Scientist: The target is the transcriptional regulator MraZ from Micropruina; the sequence may cover one domain of it.
Target sequence: MFLGTHTPKLDDKGRFFLPAKFREELNGGLVITRQPERCLGIFTPVAYQAAADRMMSASSGLAKVRSQQRMFASGAESSAPDGQGRISVPEHLRRYAGLQREVVVIGALDHIEVWDAEAWATYAAAQEEAFAELDDEEYGAG
Starting binder, a 71-residue minibinder: QSLSAFELSELIEEVENEEAAEEALKQVGSRLYSLVKKLGSDEESQRKLRRFQNAFKIFEFKLVKKLRELQ

Predicted starting complex, target first:
């Protein structure tokens, strides 16, 4: 489970220091890929496989769903933190997410998200109704 | 055990320091993670998953904002 928000910097080689609290779960390897919100997701290999399986099982004839599946799979890169605890972000993923020097690294429960700092601030400030959707209809009762 | 907009908003308002914010984050994170793990692979479950993850990210954002206002 990944929790917390961090603001590392991206260096000229596209690397950032992984927050120390996330390193233990990712020392066995990680998968970095695109997310629909124009951010990146970082997953353990097990969590990536589970997310990919859920996406493949969400069968729909819609081109939108198939496009999301391709985006999640085709751009994915397997890696690991280096000896200093840095993650290297491939250039095509940096372009996709619009990453600049300032990034935000967010624990999002089963994965980590990497955002351009300005993009995150704009996105988060616009989320006035984020909690209201929790009240929508019925939760799965326990 | 439901999570509501009112409950999350009250948890944010009650935060008085960094230690309380970390505790609130762990509490909400654990409850949402438990719900996420029970979700199936159908389209409705995937929509709920995205809503829970988004709500959690915004909860983190608001906790950070609250702490800055207290300092």
């Amino acid at each position: 489970m990944f929790l917390g928000t961090h603001t590392p910097k991206l260096d000229d080689k596209g690397r950032f220091f992984l927050p120390a609290k996330f390193r233990e779960e990712l020392n066995g390897g990680l998968v970095i890929t695109r997310q629909p919100e124009r951010c990146l997701g970082i997953f353990t290999p097990v969590a990536y496989q589970a997310a990919a399986d859920r996406m493949m099982s969400a069968s729909s004839g819609l081109a939108k769903v198939r496009s999301q599946q391709r985006m999640f799979a085709s751009g994915a890169e397997s890696s690991a933190p280096d000896g200093q605890g840095r993650i290297s972000v491939p250039e095509h993923l940096r372009r996709y997410a619009g990453l600049q020097r300032e990034v935000v690294v967010i624990g999002a429960l089963d994965h980590i998200e990497v955002w351009d700092a300005e993009a995150w601030a704009t996105y988060a400030a616009a989320q006035e109704e984020a909690f209201a959707e929790l009240d929508d209809e019925e939760y799965g009762a326990g | 055990q439901s999570l509501s907009a009112f409950e999350l908003s009250e948890l944010i308002e009650e935060v008085e320091n960094e230690e309380a914010a970390e505790e609130a984050l762990k509490q909400v994170g654990s409850r949402l993670y438990s719900l996420v793990k029970k979700l199936g692979s159908d389209e409705e479950s995937q929509r709920k998953l995205r809503r829970f993850q988004n709500a959690f990210k915004i909860f983190e954002f608001k906790l950070v904002k609250k702490l800055r206002e207290l300092q």
All the structures and binding outcomes discussed here are computational predictions, not experimental measurements. Step 1 makes two changes, K38F in the binder's helix 2 and F52L in its helix 3. What happens?

Colleague: The pair is inferior by the score, so the starting design stays the best design so far. Binder Phe52 packs against target Leu134 and Tyr139, and Leu52 holds neither steadily. Position 38 has no firm contact before or after. Leucine is smaller and lacks the ring, which probably costs contact here, but the two changes are not separated.

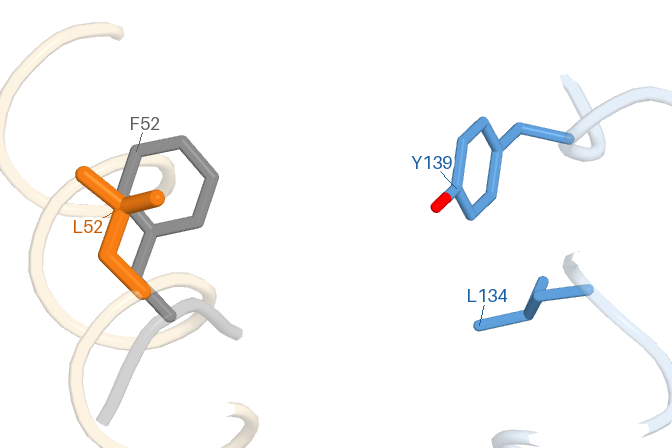
Close-up of F52L, with the old side chain in gray, the new one in orange and target residues Leu134 and Tyr139 in blue. Throughout, dashed lines are the polar contacts of just the one model drawn; some don't hold up in repeat predictions, and the text doesn't count them.

Scientist: Step 2 pairs A5G in helix 1 with K48E in helix 3. Better or worse?

Colleague: Predicted affinity decreases, and neither change is kept. Ala5 rests on target Phe131, and its backbone hydrogen-bonds to Asp135. Gly5 has no side chain to offer Phe131, though its backbone now bonds with Leu134 and Glu137. K48E puts a negative charge near target Glu138, where repulsion is likely. Either change could be responsible.

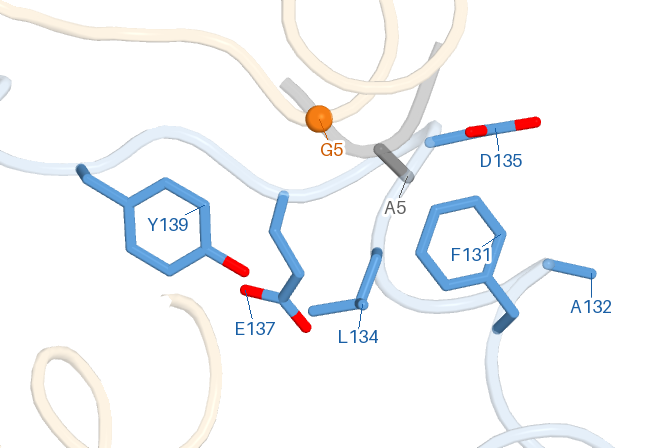
Close-up of A5G with target residues Phe131, Ala132, Leu134, Asp135, Glu137 and Tyr139.

Scientist: In step 3, A55T adds a little bulk and a hydroxyl in the middle of helix 3. Does that matter?

Colleague: Hardly: the score is about level, and Ala55 stays. The alanine packs on target Leu134, whereas the threonine packs on Phe131. Binder Lys62 and Lys65 gain salt bridges with target Glu128, while Ala5 and Ile12 lose Phe131 and Phe52 loses Leu134. Gains and losses may simply offset each other.

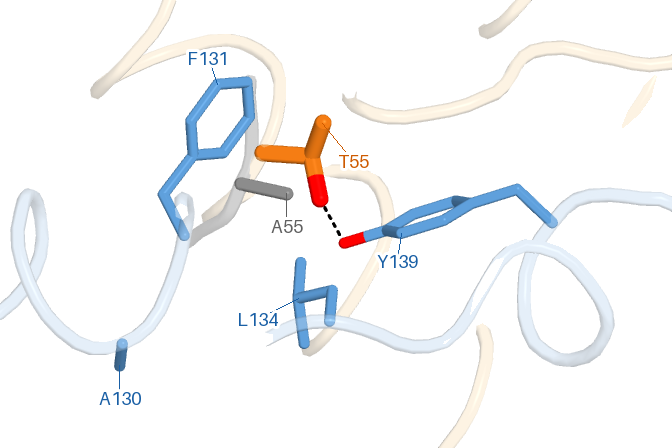
Close-up of A55T with target residues Ala130, Phe131, Leu134 and Tyr139.

Scientist: Step 4 is a single change in helix 3, E60Q, which swaps an acid for its neutral amide. How does it score?

Colleague: It is superior by the score, so Gln60 is carried forward. The Glu60 side chain hydrogen-bonds to the backbone of target Gly4. Gln60 keeps that bond, adds others to the backbone of Thr5 and Gly107 and to the Thr5 side chain, and also packs on Ile106. A neutral, polar amide seems to suit this stretch of exposed backbone better than a charged acid.

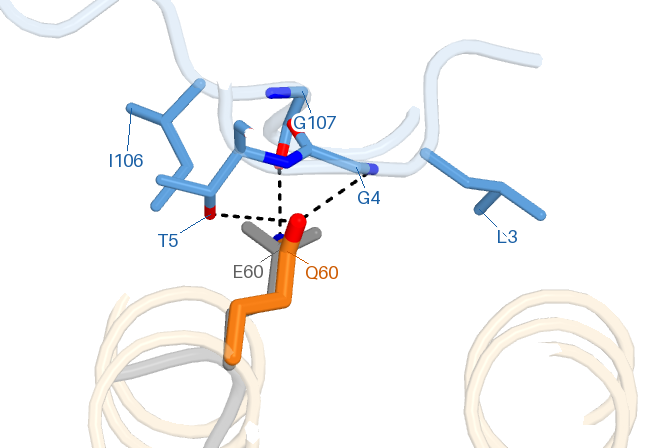
Close-up of E60Q with target residues Leu3, Gly4, Thr5, Ile106 and Gly107.

Scientist: Step 5 puts two large aromatics side by side in helix 2: G29F and S30W. Do they help?

Colleague: Predicted affinity barely moves, so Gly29 and Ser30 remain. The contacts do grow: Phe29 packs on target Met1, Leu3 and Leu109, and Trp30 on Met1. But binder Tyr33 gives up Met1, and Phe56 gives up Leu3. The new rings may partly replace greasy contacts that already exist.

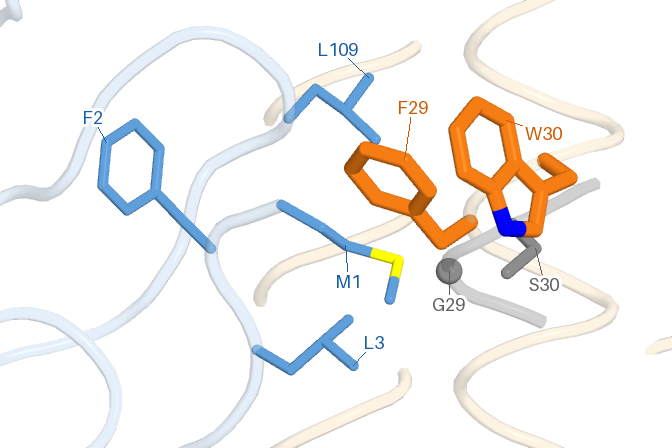
Close-up of G29F and S30W with target residues Met1, Phe2, Leu3 and Leu109.

Scientist: Step 6 is Q1S, at the very start of the chain, in a loop. Any effect?

Colleague: None worth acting on; the score is essentially flat and Gln1 stays. Neither side chain holds a steady contact with the target, which fits the lack of response.

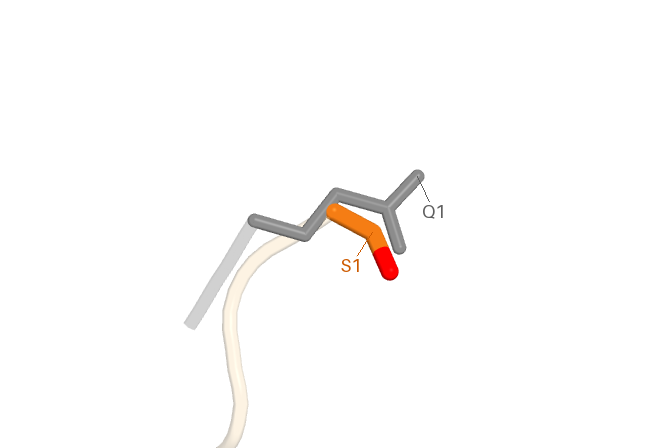
Close-up of Q1S, where no target residue is close enough to be drawn.

Scientist: Step 7 returns to position 5 in helix 1, this time with A5E. Does a long acid work there?

Colleague: It comes out about even, and Ala5 is retained. Glu5 still packs on target Phe131 and adds Ala132, but it loses both the packing on Asp135 and the backbone hydrogen bond to it. Like charges on Glu5 and Asp135 may disfavor that contact, while the longer chain keeps hold of Phe131.

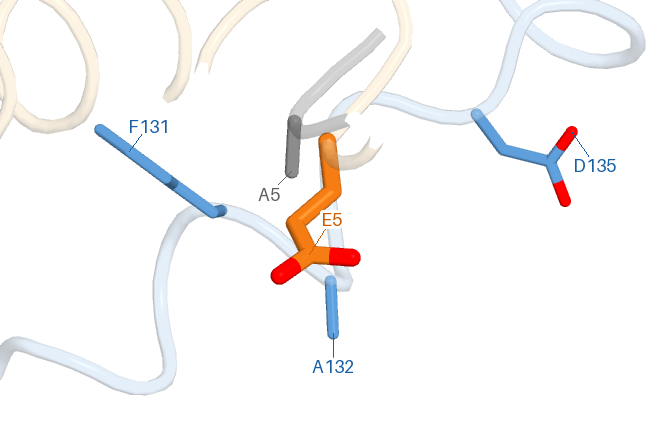
Close-up of A5E with target residues Phe131, Ala132 and Asp135.

Scientist: Step 8 combines S30K in helix 2 with L49I in helix 3. What does the model say?

Colleague: No real difference, so neither is adopted. Lys30 packs on target Met1, which Ser30 only brushes. Leu49 sits at the margin of target Arg54, and Ile49 has no lasting contact. Both positions look peripheral in this design, so small effects are unsurprising.

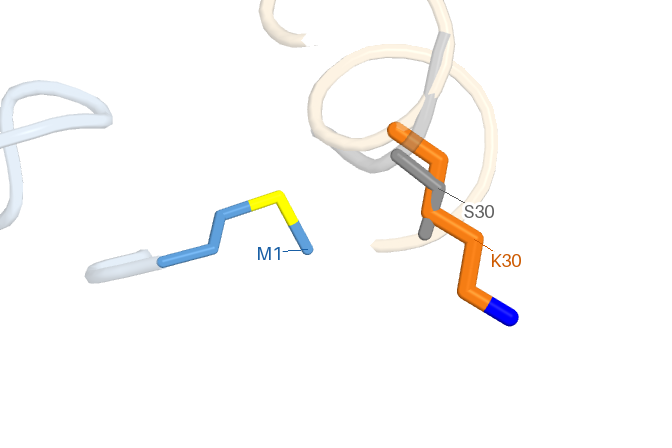
Close-up of S30K with target residue Met1.

Scientist: Step 9 changes two helix 3 residues one turn apart, K57R and F61L. Is the binder tolerant there?

Colleague: Not to this pair: it is far inferior by the score, and the model no longer places the binder with confidence. Lys57 and Phe61 both stay. Lys57 forms a salt bridge with target Glu113 and packs on Ile106, Ala108 and Trp120; Phe61 packs on Trp120, Ala124 and Glu128. Arginine keeps the positive charge, so loss of charge is not the explanation. Arginine's different size and leucine's missing ring are both candidates, and the pair can't tell them apart.

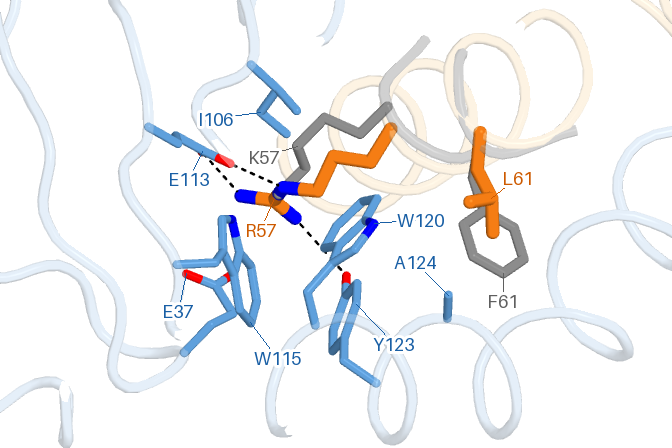
Close-up of K57R and F61L with target residues Glu37, Ile106, Glu113, Trp115, Trp120, Tyr123 and Ala124.

Scientist: Step 10 is gentler on paper: L32V in helix 2 and K65R in helix 3. Does it pass?

Colleague: No, predicted affinity decreases and both are dropped. Yet Val32 still packs on target Leu109, and Arg65 keeps the salt bridge with Glu128. The recorded losses lie elsewhere: Ala5 from Asp135, Tyr33 from Asp110, Phe56 from Gly107. Valine's smaller size may loosen the packing, but the contacts don't settle it.

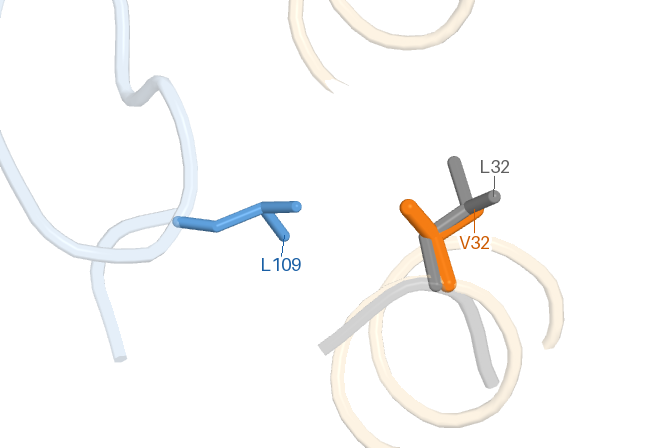
Close-up of L32V with target residue Leu109.

Scientist: Step 11 joins E7Q in helix 1 with F56W in helix 3. Is a bigger ring at 56 an advantage?

Colleague: The design is far inferior by the score, so Glu7 and Phe56 stay. Position 7 has no steady contact in either form. Trp56 still packs on target Leu3 and Leu109, adds Ala108, and its side chain hydrogen-bonds to the backbone of Gly107. On contacts alone it looks good, so they don't explain the drop. Tryptophan may be too large for the space, though E7Q came along with it.

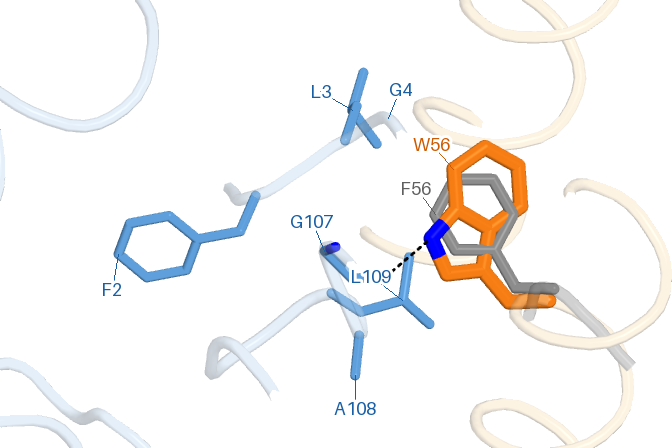
Close-up of F56W with target residues Phe2, Leu3, Gly4, Gly107, Ala108 and Leu109.

Scientist: Step 12 tries V36I in helix 2 with F61I in helix 3. How does that pair fare?

Colleague: It is inferior by the score, and Val36 and Phe61 are kept. Ile36 gains packing on target Leu109. Ile61 still touches Trp120 and Ala124 but gives up Glu128. Losing the aromatic ring beside Trp120 is a plausible cost, although the pair leaves the blame unassigned.

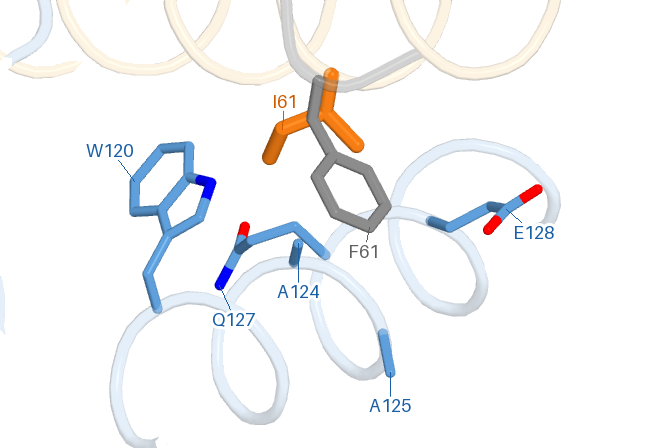
Close-up of F61I with target residues Trp120, Ala124, Ala125, Gln127 and Glu128.

Scientist: Step 13 adds one methyl group, S41T, in the loop between helices 2 and 3. Does it register?

Colleague: Not noticeably; predicted affinity is about unchanged and Ser41 remains. Thr41 packs on target Arg54, where serine has only a glancing contact. Meanwhile Leu8 loses Phe131, and Arg51 loses its salt bridge with Glu137. The small local gain may be cancelled by those losses.

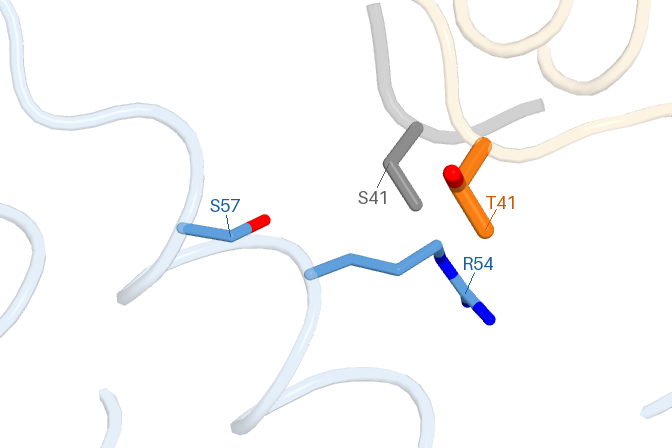
Close-up of S41T with target residues Arg54 and Ser57.

Scientist: Step 14 pairs L8V in helix 1 with Q46E in helix 3. Does the acid find a partner?

Colleague: It does, but the score stays roughly where it was, so both changes are set aside. Glu46 forms a salt bridge with target Arg54, as opposite charges should allow. Val8 keeps Phe131 and adds Leu134, while Ala5 loses its packing on Asp135. The contacts don't show why the new salt bridge brings no benefit.

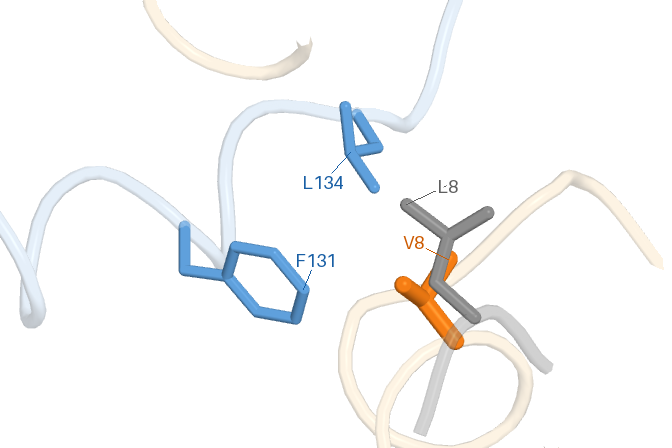
Close-up of L8V with target residues Phe131 and Leu134.

Scientist: Step 15 turns two helix 3 phenylalanines into tyrosines, F52Y and F61Y. What do two extra hydroxyls do?

Colleague: Predicted affinity increases, and both tyrosines join the best design so far. Tyr61 retains the packing on target Trp120, Ala124 and Glu128. Tyr52 packs on Tyr139, where Phe52 has only marginal contacts in the current model. Tyrosine keeps the ring and adds polarity, which may suit surfaces that mix greasy and charged residues. How the gain divides between the two is unknown.

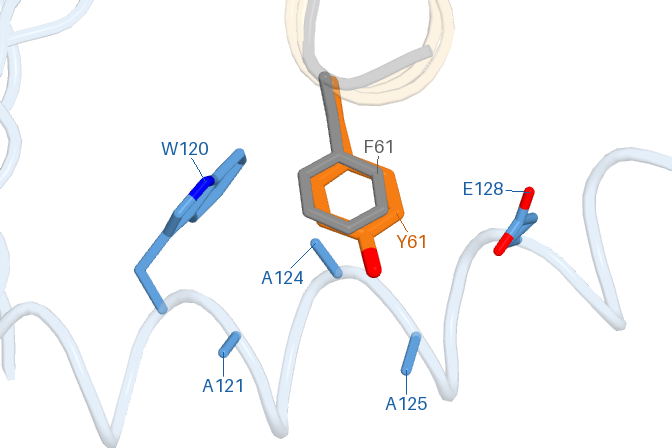
Close-up of F61Y with target residues Trp120, Ala121, Ala124, Ala125 and Glu128.

Scientist: Step 16 tests F56W again, now with Q60V, also in helix 3. Does the new background rescue it?

Colleague: No, it is far inferior by the score, and confidence in the binder's placement is lost. Phe56 and Gln60 stay. Gln60 hydrogen-bonds to the backbone of target Gly4 and Gly107 and to Thr5; a valine side chain can't make such bonds. That probably hurts, but Trp56 may contribute too.

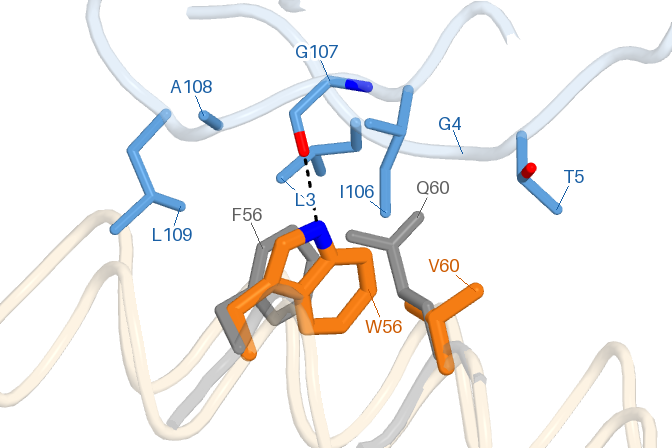
Close-up of F56W and Q60V with target residues Leu3, Gly4, Thr5, Ile106, Gly107, Ala108 and Leu109.

Scientist: Step 17 swaps character at two helix 3 positions: R51F makes a charged residue greasy, and I58Q makes a greasy one polar. Result?

Colleague: Predicted affinity decreases, so Arg51 and Ile58 stay. Arg51 has a salt bridge with target Glu138, and Phe51 finds no steady partner. Gln58 gains a side-chain hydrogen bond to the backbone of Ala124 but loses the packing on Ala124 and Phe131. Each swap seems mismatched to its surroundings, one acidic and one greasy, but their shares can't be separated.

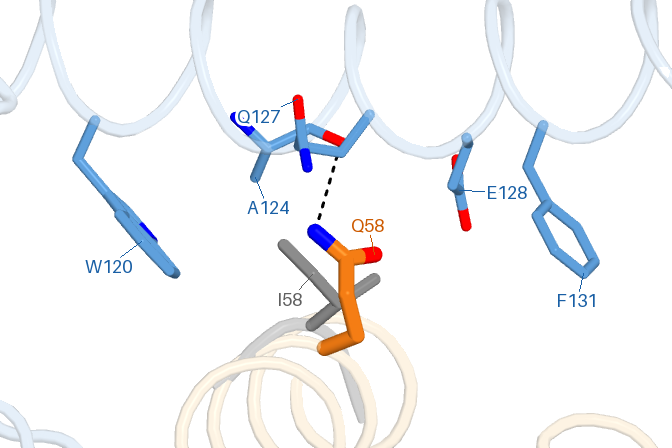
Close-up of I58Q with target residues Trp120, Ala124, Gln127, Glu128 and Phe131.

Scientist: Step 18 goes smaller at position 56 with F56I alone. Is the ring needed?

Colleague: Apparently not: the score is about the same, though without a gain Phe56 stays for now. Ile56 still packs on target Leu3, Ala108 and Leu109, losing only Gly107. Gln60 loses its bond to Thr5, and binder Glu22 its salt bridge with target Lys21. A greasy side chain of moderate size seems sufficient.

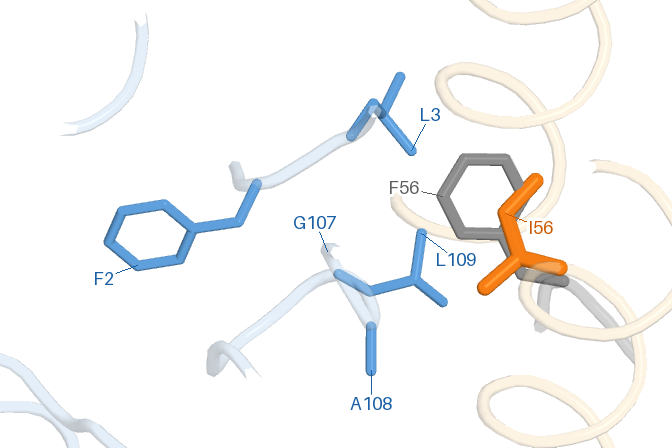
Close-up of F56I with target residues Phe2, Leu3, Gly107, Ala108 and Leu109.

Scientist: Step 19 repeats F56I and adds S9Y in helix 1. Does the company change the answer?

Colleague: Yes, the pair is superior by the score, and both changes are carried forward. Ser9 barely reaches target Phe131, while Tyr9 packs on it. Ile56 makes the same contacts as in step 18. Since F56I alone is neutral, S9Y is the likelier source of the gain, perhaps through its larger aromatic surface, though the two may also work together.

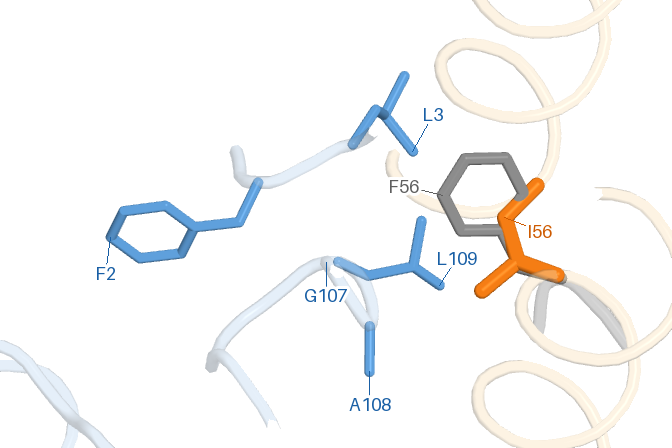
Close-up of F56I with target residues Phe2, Leu3, Gly107, Ala108 and Leu109.

Scientist: So which design ends up on top?

Colleague: The one from step 19, carrying S9Y, F52Y, F56I, E60Q and F61Y. It is far superior to the starting design by the score, and its interface is modelled with confidence.
Best design: QSLSAFELYELIEEVENEEAAEEALKQVGSRLYSLVKKLGSDEESQRKLRRYQNAIKIFQYKLVKKLRELQ

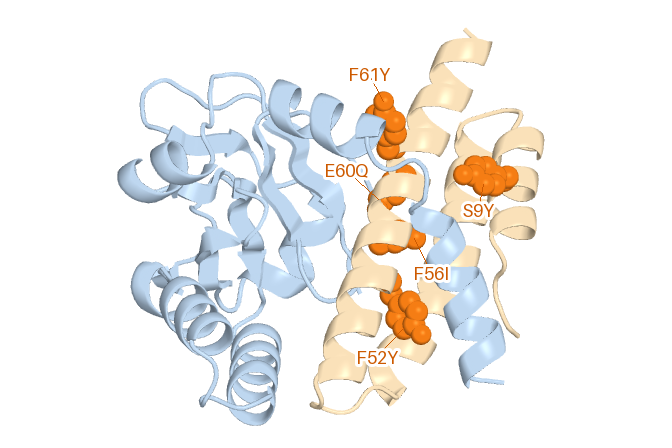
The whole final complex, with the target in pale blue, the binder in pale orange and the side chains that differ from the start as orange spheres.

Scientist: What does this target want from a binder?

Colleague: The predictions favor a helix 3 that carries most of the interface. At 61 they favor an aromatic residue against target Trp120 and Ala124: tyrosine does well, while leucine and isoleucine both appear in losing pairs. At 57, lysine pairs with Glu113, and the one arginine trial fails badly, though alongside F61L. Position 60 wants a neutral, polar side chain for the backbone of Gly4 and Gly107; glutamine beats glutamate, and valine sits in a failed pair.

Scientist: And the greasy parts?

Colleague: Position 56 needs a medium-sized greasy residue against Leu3, Ala108 and Leu109. Phenylalanine and isoleucine score alike, while tryptophan is best avoided, since both pairs containing it fall far behind. Target Phe131 is a hub for Ala5, Leu8, Tyr9, Ile12, Ile58 and Phe59, so greasy or aromatic side chains mostly fit there. Glutamate at 5 is tolerated, but a polar residue at 58 looks risky.

Scientist: What about charge?

Colleague: The target's tail is acidic, with Glu133, Glu137 and Glu138. That favors keeping Arg51 and Lys48 positive; removing or reversing those charges occurs only in losing pairs. Tyrosine at 52 also fits there, packing on Leu134 and Glu137 and hydrogen-bonding to Glu137. The edges, at positions 1, 29, 30 and 41, respond little, so effort is better spent on the center of helix 3 and the Phe131 patch.